# Design review: a nanobody against a bacterial DUF1858 domain-containing protein

Target, a DUF1858 domain-containing protein: MKSSRLSPQMSVADVLERWPELIPTFLEHRMACVGCSMAAFETLQDAARIYGIHPVRFLEELEAHLPPEEPSGG

Starting nanobody (VHH): QVQLQESGGGLVQAGGSLRLSCAASGSTSGLYRYGWYRQAPGKQRELVAVIRGDRTGYADSVKGRFTISRDNAKNTVYLQMDSLRPEDTAVYYCNAIDDSEYGHAYWGQGTQVTVSS

Backbone model:
Amino acid sequence: MKSSRLSPQMSVADVLERWPELIPTFLEHRMACVGCSMAAFETLQDAARIYGIHPVRFLEELEAHLPPEEPSGG
Amino acid sequence: QVQLQESGGGLVQAGGSLRLSCAASGSTSGLYRYGWYRQAPGKQRELVAVIRGDRTGYADSVKGRFTISRDNAKNTVYLQMDSLRPEDTAVYYCNAIDDSEYGHAYWGQGTQVTVSS
Repeated sequence: MKSSRLSPQMSVADVLERWPELIPTFLEHRMACVGCSMAAFETLQDAARIYGIHPVRFLEELEAHLPPEEPSGG
Repeated sequence: QVQLQESGGGLVQAGGSLRLSCAASGSTSGLYRYGWYRQAPGKQRELVAVIRGDRTGYADSVKGRFTISRDNAKNTVYLQMDSLRPEDTAVYYCNAIDDSEYGHAYWGQGTQVTVSS
């Protein structure tokens, strides 16, 4: 079983900087933390909890929208 | 297990000030992140200010006019709102989350702020 590229403790800001492809998913959930300086305060887990989404399901949803893995991640 | 109660809303003229309070009661020791949100009729709820430990953050639309603070002895979070504008009119909600494995987000019932010109 392969490791997830996302963890609950990652900040929303870092995740969206790395994978801008995930922005629409946050907007679909109407998450207020997108596109402002407060994204650095919020973790993926916090965002899920605030909006009533199970953190595991939210991470799974985000992972499904990640671009294909690079052959070399180093 | 946590109840949040907002107070301090009301009617104020543009340029005026209000201070909102959010008193937390119950099992408050696990609460680590507090936020103020607002929602105007027909609009999505937006994050206005956040406090996490001693770090604070603000939406660009309120930066320099609003200040979030916390009094740990009173388990109360405040939003000082200065230089109010009609576009600040909304129901303001306090929110907090705890750090347990099944952590919950807690919301107050909201307090109305109406800014008239």

The site combined exposed hydrophobic residues, target M38, F41 and I50, with two acids, target E42 and D46. The starting nanobody reached it through all three CDRs and part of its framework. Numbering is sequential along each chain and follows no antibody scheme. Residues are the binder's unless marked as the target's.

Every structure and outcome here was computed, so the scores are predictions of binding and nothing was measured. Each step mutated the incumbent, the best design so far, and was compared with it.

## 1. R52G and R55Q

The CDR2 mutations R52G and R55Q scored below the starting design. R52 had formed a salt bridge with target D46 and a hydrogen bond to the backbone of target F41, while R55 lay against that phenylalanine. The variant could not be placed reliably, but glycine has no side chain to replace either bond, a likely cost.

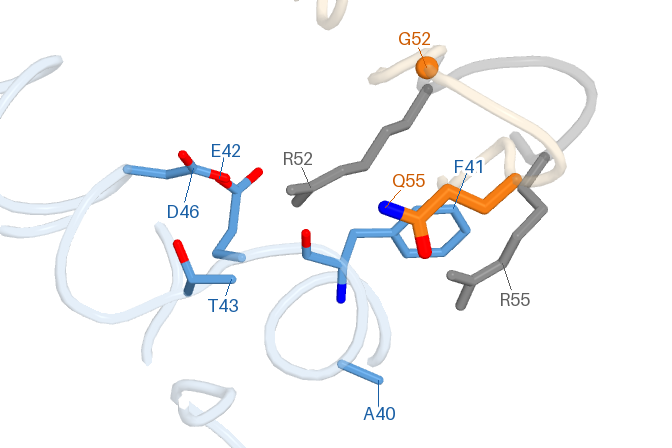
R52G and R55Q laid onto the earlier pose, with old side chains in gray, new ones in orange, and target A40, F41, E42, T43 and D46 in blue. In every panel, a dashed line is a polar contact in that particular model; the text follows the consensus of the predictions, so the two can differ.

## 2. R52D and G57V

R52D with G57V, both in CDR2, also scored below the incumbent. G57 had only grazed target M38 and F41. No dependable pose emerged, though swapping R52 for an acid would plausibly turn attraction to target D46 into repulsion.

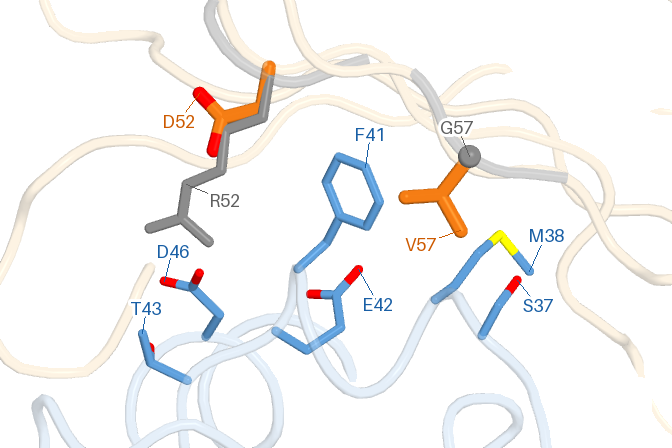
R52D and G57V on the earlier pose, with target S37, M38, F41, E42, T43 and D46.

## 3. Y32E and R33W

In CDR1, Y32E and R33W put the score below the incumbent's. Y32 had rested on target D46 and hydrogen-bonded to it, while R33 paired with target E42 and touched target I50. The new contacts were uncertain. A glutamate beside target D46 may have been unfavorable, but the two mutations could not be judged separately.

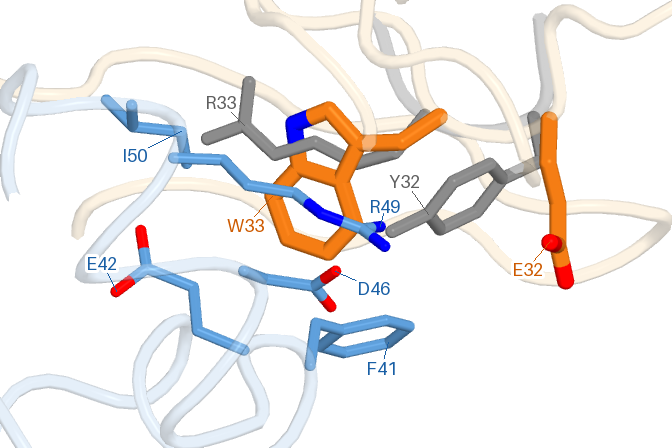
Y32E and R33W beside target F41, E42, D46, R49 and I50.

## 4. R55E and D99N

Combining R55E in CDR2 with D99N in CDR3 left the score about level, and the incumbent stayed. R55 had leaned on target F41, whereas D99 had no lasting contact. The result suggested that position 55 did not need a positive charge, although the variant's placement was doubtful.

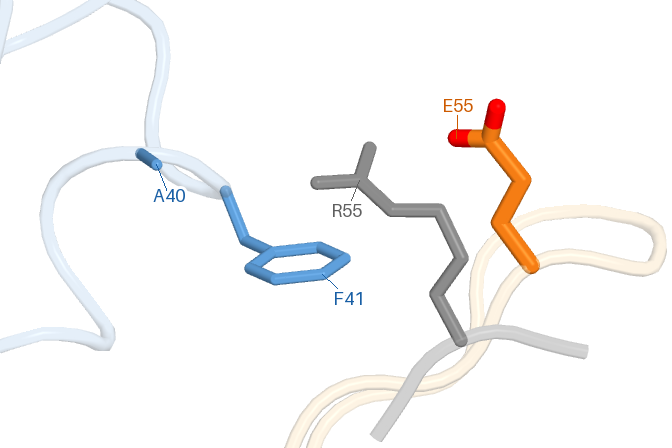
R55E near target A40 and F41.

## 5. Y32G and A105L

The variant carrying Y32G in CDR1 and A105L in CDR3 scored below the incumbent. Glycine removed the ring and hydroxyl that had met target D46, and leucine added bulk where alanine already touched target I50. Either could have hurt, and there was no trustworthy pose to distinguish them.

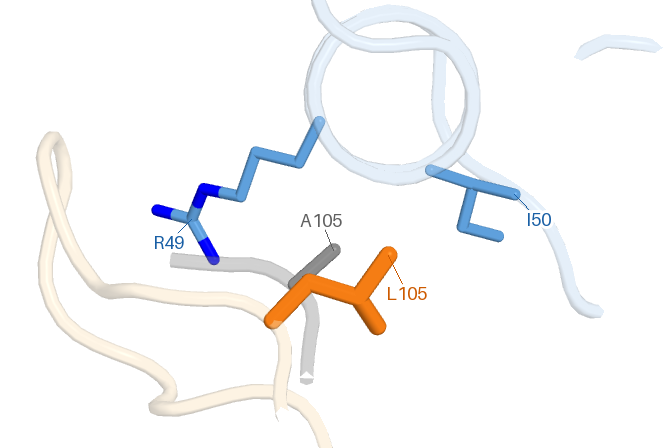
A105L beside target R49 and I50.

## 6. G57M and I97F

G57M in CDR2 and I97F in CDR3 together scored below the incumbent, still the starting design. I97 had sat against target D46 and I50, with G57 at the fringe of target M38 and F41. A rigid ring at 97 or a long chain at 57 might have crowded the interface, but the new geometry was unresolved.

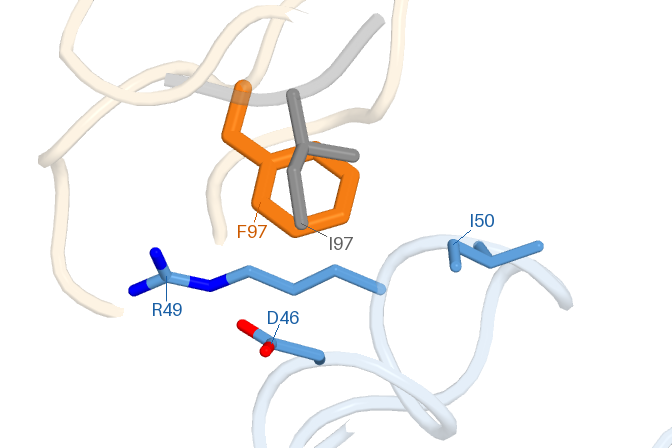
I97F with target D46, R49 and I50.

## 7. I97L and G103W

The CDR3 pair I97L and G103W scored above the incumbent and was carried forward. L97 kept the contacts with target D46 and I50 and added target R49. G103 had only brushed that arginine, whereas W103 hydrogen-bonded to it through the backbone and lay against target G52, I53, H54 and P55. D98 also gained a salt bridge with target R49. This broader engagement of CDR3 probably explained the gain, though neither mutation was tested alone.

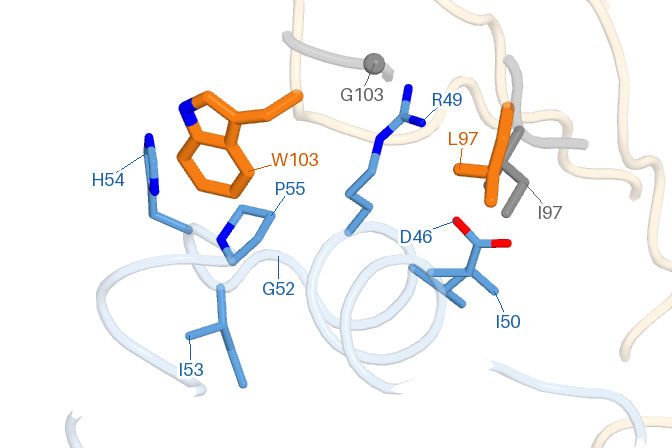
I97L and G103W with target D46, R49, I50, G52, I53, H54 and P55.

## 8. Y32F and V50T

With Y32F in CDR1 and V50T in CDR2, the score fell far below the new incumbent's. Y32 had been hydrogen-bonding to target D46 and R49, and V50 had covered target M38 and F41. The variant had no reliable pose. Chemically, it removed a hydroxyl from a polar contact and put one into a hydrophobic contact, and both changes may have been costly.

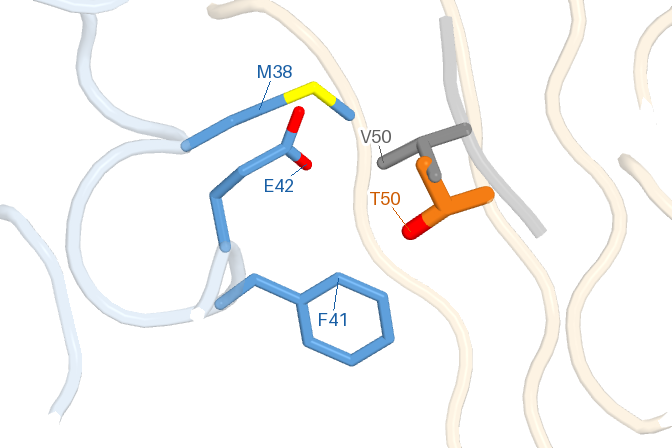
V50T near target M38, F41 and E42.

## 9. R52H and D98N

R52H in CDR2 and D98N in CDR3 scored below the incumbent. Each replaced one half of a salt bridge, R52 with target D46 and D98 with target R49. The new arrangement was uncertain, but a shorter, mostly neutral histidine and an uncharged asparagine would be expected to weaken those pairings.

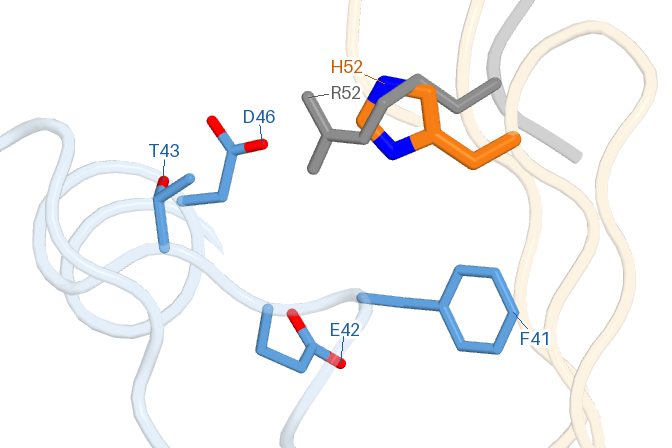
R52H beside target F41, E42, T43 and D46.

## 10. W103G and H104Y

Reverting W103G while adding H104Y in CDR3 scored above the incumbent, and the variant took its place. G103 gave up the tryptophan's packing but kept the backbone hydrogen bond to target R49. Where H104 had scarcely reached target R49, Y104 settled against target G52 and I53.

S100 gained backbone and side-chain hydrogen bonds to target R49, and the E101 backbone bonded to target Q45. Meanwhile Y32 lost its packing against target D46, and Y102 its backbone bond to target R49. Moving the large ring along by one position may have let the loop fit better overall.

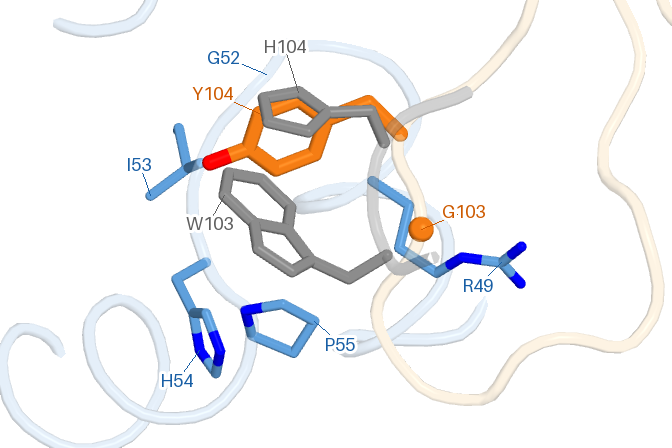
W103G and H104Y with target R49, G52, I53, H54 and P55.

## 11. L97M and Y104H

L97M and Y104H, both in CDR3, scored far below the incumbent. L97 had fitted against target D46, R49 and I50, and Y104 against target G52 and I53. No credible pose replaced these contacts. Flexible methionine and the smaller, more polar histidine may each have filled their places less well.

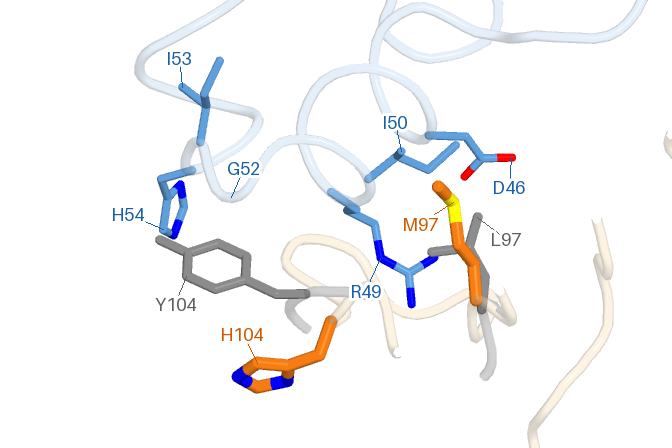
L97M and Y104H on the earlier pose, with target D46, R49, I50, G52, I53 and H54.

## 12. R55A and L97Q

Pairing R55A in CDR2 with L97Q in CDR3 also landed far below the incumbent. Alanine cut back the side chain that had touched target F41, and glutamine put a polar amide where leucine had met target I50. The tolerance of position 55 in step 4 made L97Q the likelier cause, though the complex could not be modelled with confidence.

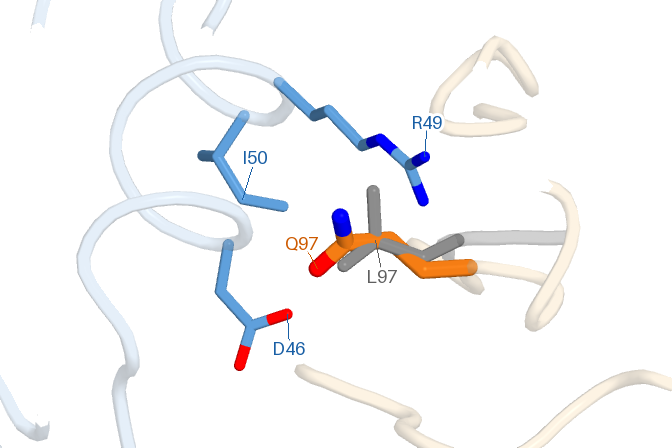
L97Q beside target D46, R49 and I50.

## 13. D98S and G103P

The CDR3 mutations D98S and G103P scored below the incumbent. D98 had held target R49 by a salt bridge and a backbone hydrogen bond, but S98 hardly reached it. P103, which lacks a backbone NH, lost glycine's bond to the same arginine. The bonds from S100 to target R49 and from E101 to target Q45 also disappeared. A new contact between Y104 and target R49 apparently did not make up for the broken network.

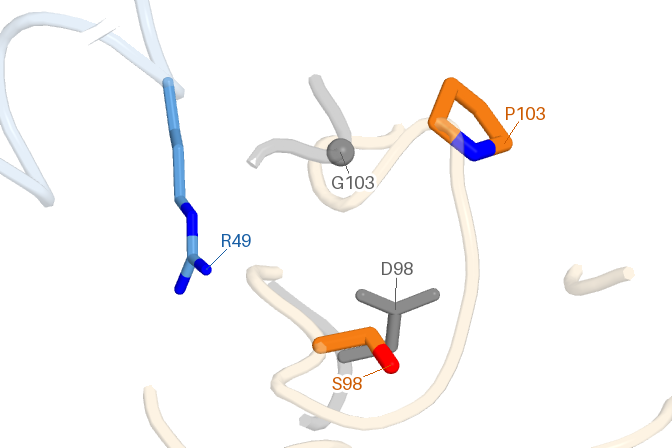
D98S and G103P around target R49.

## 14. R55K and Y102S

R55K in CDR2 with Y102S in CDR3 came in below the incumbent. Lysine preserved the contact with target F41. Y102 had covered target H54, P55 and V56, whereas S102 made no persistent contact. S100 also lost its side-chain bond to target R49, and E101 its bond to target Q45. These losses pointed to the missing aromatic ring as the more probable cause.

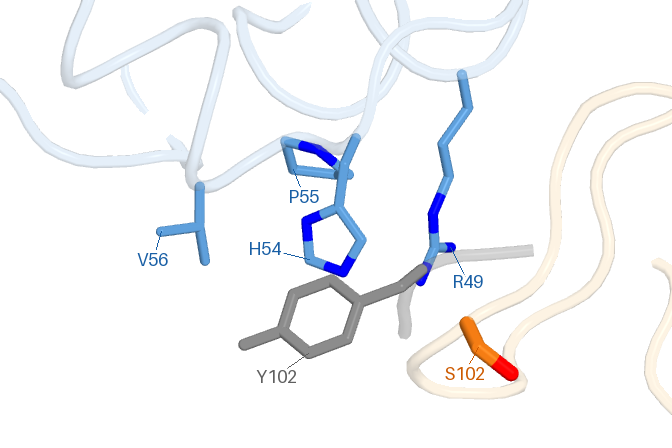
Y102S with target R49, H54, P55 and V56.

## 15. S100T and E101I

Changing CDR3 by S100T and E101I gave a score below the incumbent's. T100 lost serine's hydrogen bonds to target R49, and I101 only skimmed that arginine, without the former backbone bond to target Q45. Both new residues branch close to the backbone, which may have disfavored the loop shape those bonds required.

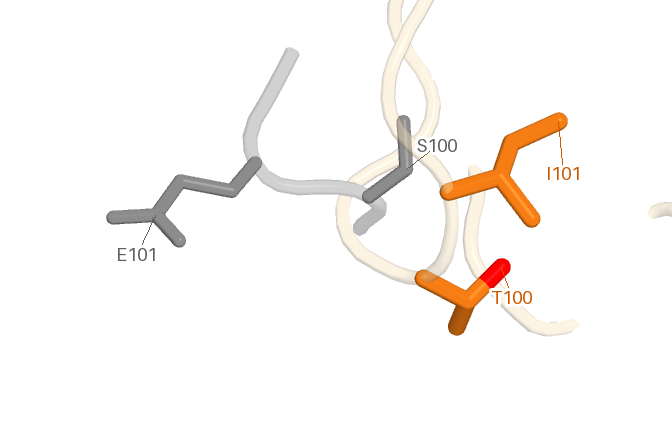
S100T and E101I, with the old binder laid onto the new pose and no target residue near enough to draw.

## 16. G53S and R55E

The CDR2 pair G53S and R55E scored about even with the incumbent and was not kept. Position 53 had no steady contact before or after, and E55 retained only a trace of arginine's contact with target F41. As in step 4, that contact seemed to contribute little.

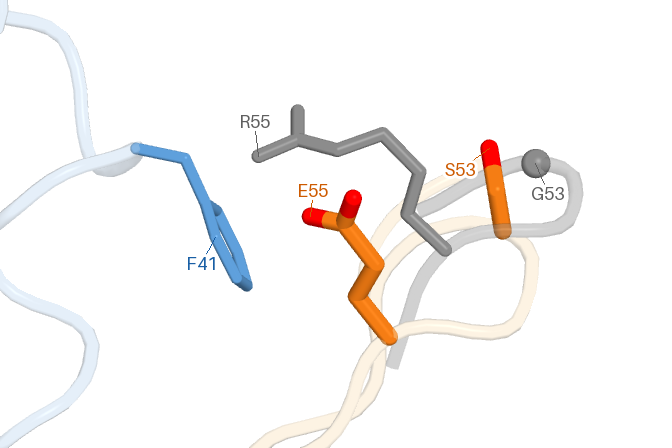
G53S and R55E with target F41.

## 17. R33W and Y58V

R33W in CDR1 and Y58V in CDR2 scored far above the incumbent, and both were kept. Position 33 gave up its salt bridge with target E42 and instead packed against target F41 and E42, while still touching target I50. R52 also gained packing against target F41. Position 58 remained at the edge of target S37 and M38.

The contacts suggested that a broad indole suited this partly hydrophobic surface, although Y58V could have contributed. R33W had been part of a lower-scoring variant in step 3, so its value may have depended on keeping Y32, on the remodelled CDR3 or on Y58V.

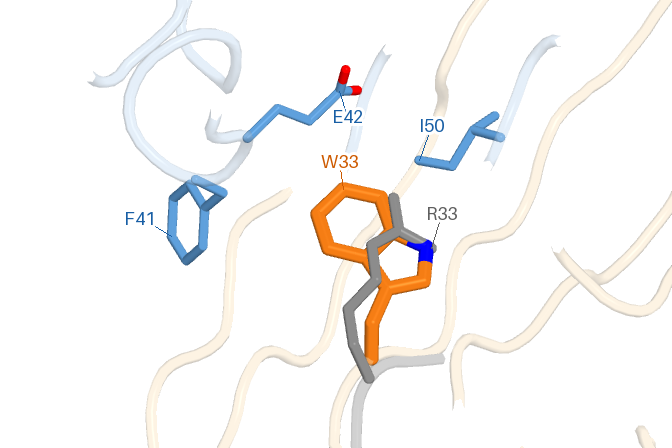
R33W with target F41, E42 and I50.

## 18. L97A and E101Y

L97A with E101Y, both in CDR3, dropped far below the incumbent. Alanine removed most of the side chain that had met target D46, R49 and I50, while tyrosine replaced a residue whose backbone bonded to target Q45. A gap at 97 was a plausible cause, but the pose was too uncertain to confirm it.

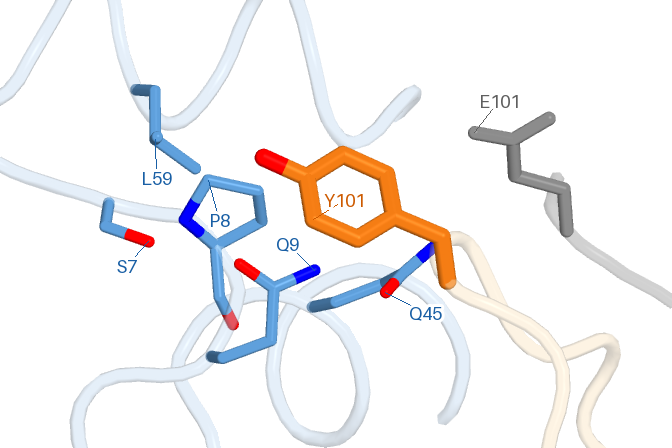
E101Y on the earlier pose, with target S7, P8, Q9, Q45 and L59.

## 19. S100A and G103D

The CDR3 variant with S100A and G103D scored far below the incumbent. Both original residues had hydrogen-bonded to target R49. Alanine removed the serine hydroxyl, and aspartate added charge and bulk where glycine had left the backbone free. With no dependable pose, disruption of the loop remained an inference.

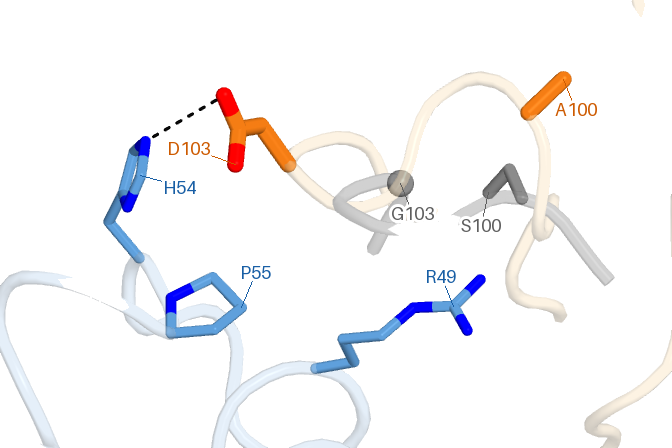
S100A and G103D with target R49, H54 and P55.

## The resulting design

The best design came from step 17 and scored far above the start, with a confidently predicted interface. It carried R33W, Y58V, I97L and H104Y, position 103 having returned to glycine.

Final nanobody: QVQLQESGGGLVQAGGSLRLSCAASGSTSGLYWYGWYRQAPGKQRELVAVIRGDRTGVADSVKGRFTISRDNAKNTVYLQMDSLRPEDTAVYYCNALDDSEYGYAYWGQGTQVTVSS

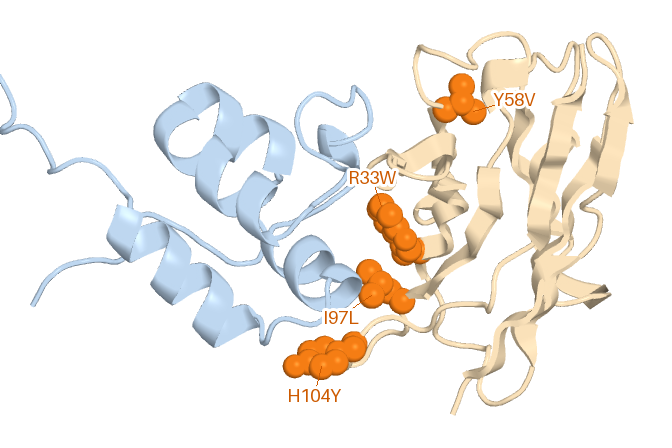
The whole final complex, with the target in pale blue, the binder in pale orange, and side chains that differ from the start as orange spheres.

## What this target wants from a binder

The predictions favored a CDR3 wrapped around target R49, with an acid at 98, serine at 100, and backbone hydrogen bonds from 98, 100, 103 and 105. Leucine at 97 packed against target D46, R49 and I50, and aromatic rings at 102 and 104 covered target G52 through V56.

Elsewhere they favored tryptophan at 33 across target F41, E42 and I50, with tyrosine at 32 and arginine at 52 engaging target D46. Hydrophobic L47 and V50 covered target M38, and framework W107 met target I50, though 47 and 107 were never varied. Position 55 appeared tolerant of charge reversal.

Because mutations came in pairs, these preferences are inferences. The predictions argued against acids at 32 or 52, loss of the charges at 52 and 98, a polar residue at 50, and replacing L97 with a smaller, more polar or more flexible side chain. They also disfavored trimming the tyrosines at 102 and 104, or disturbing the loop around target R49 with branched residues at 100 and 101 or with proline or aspartate at 103.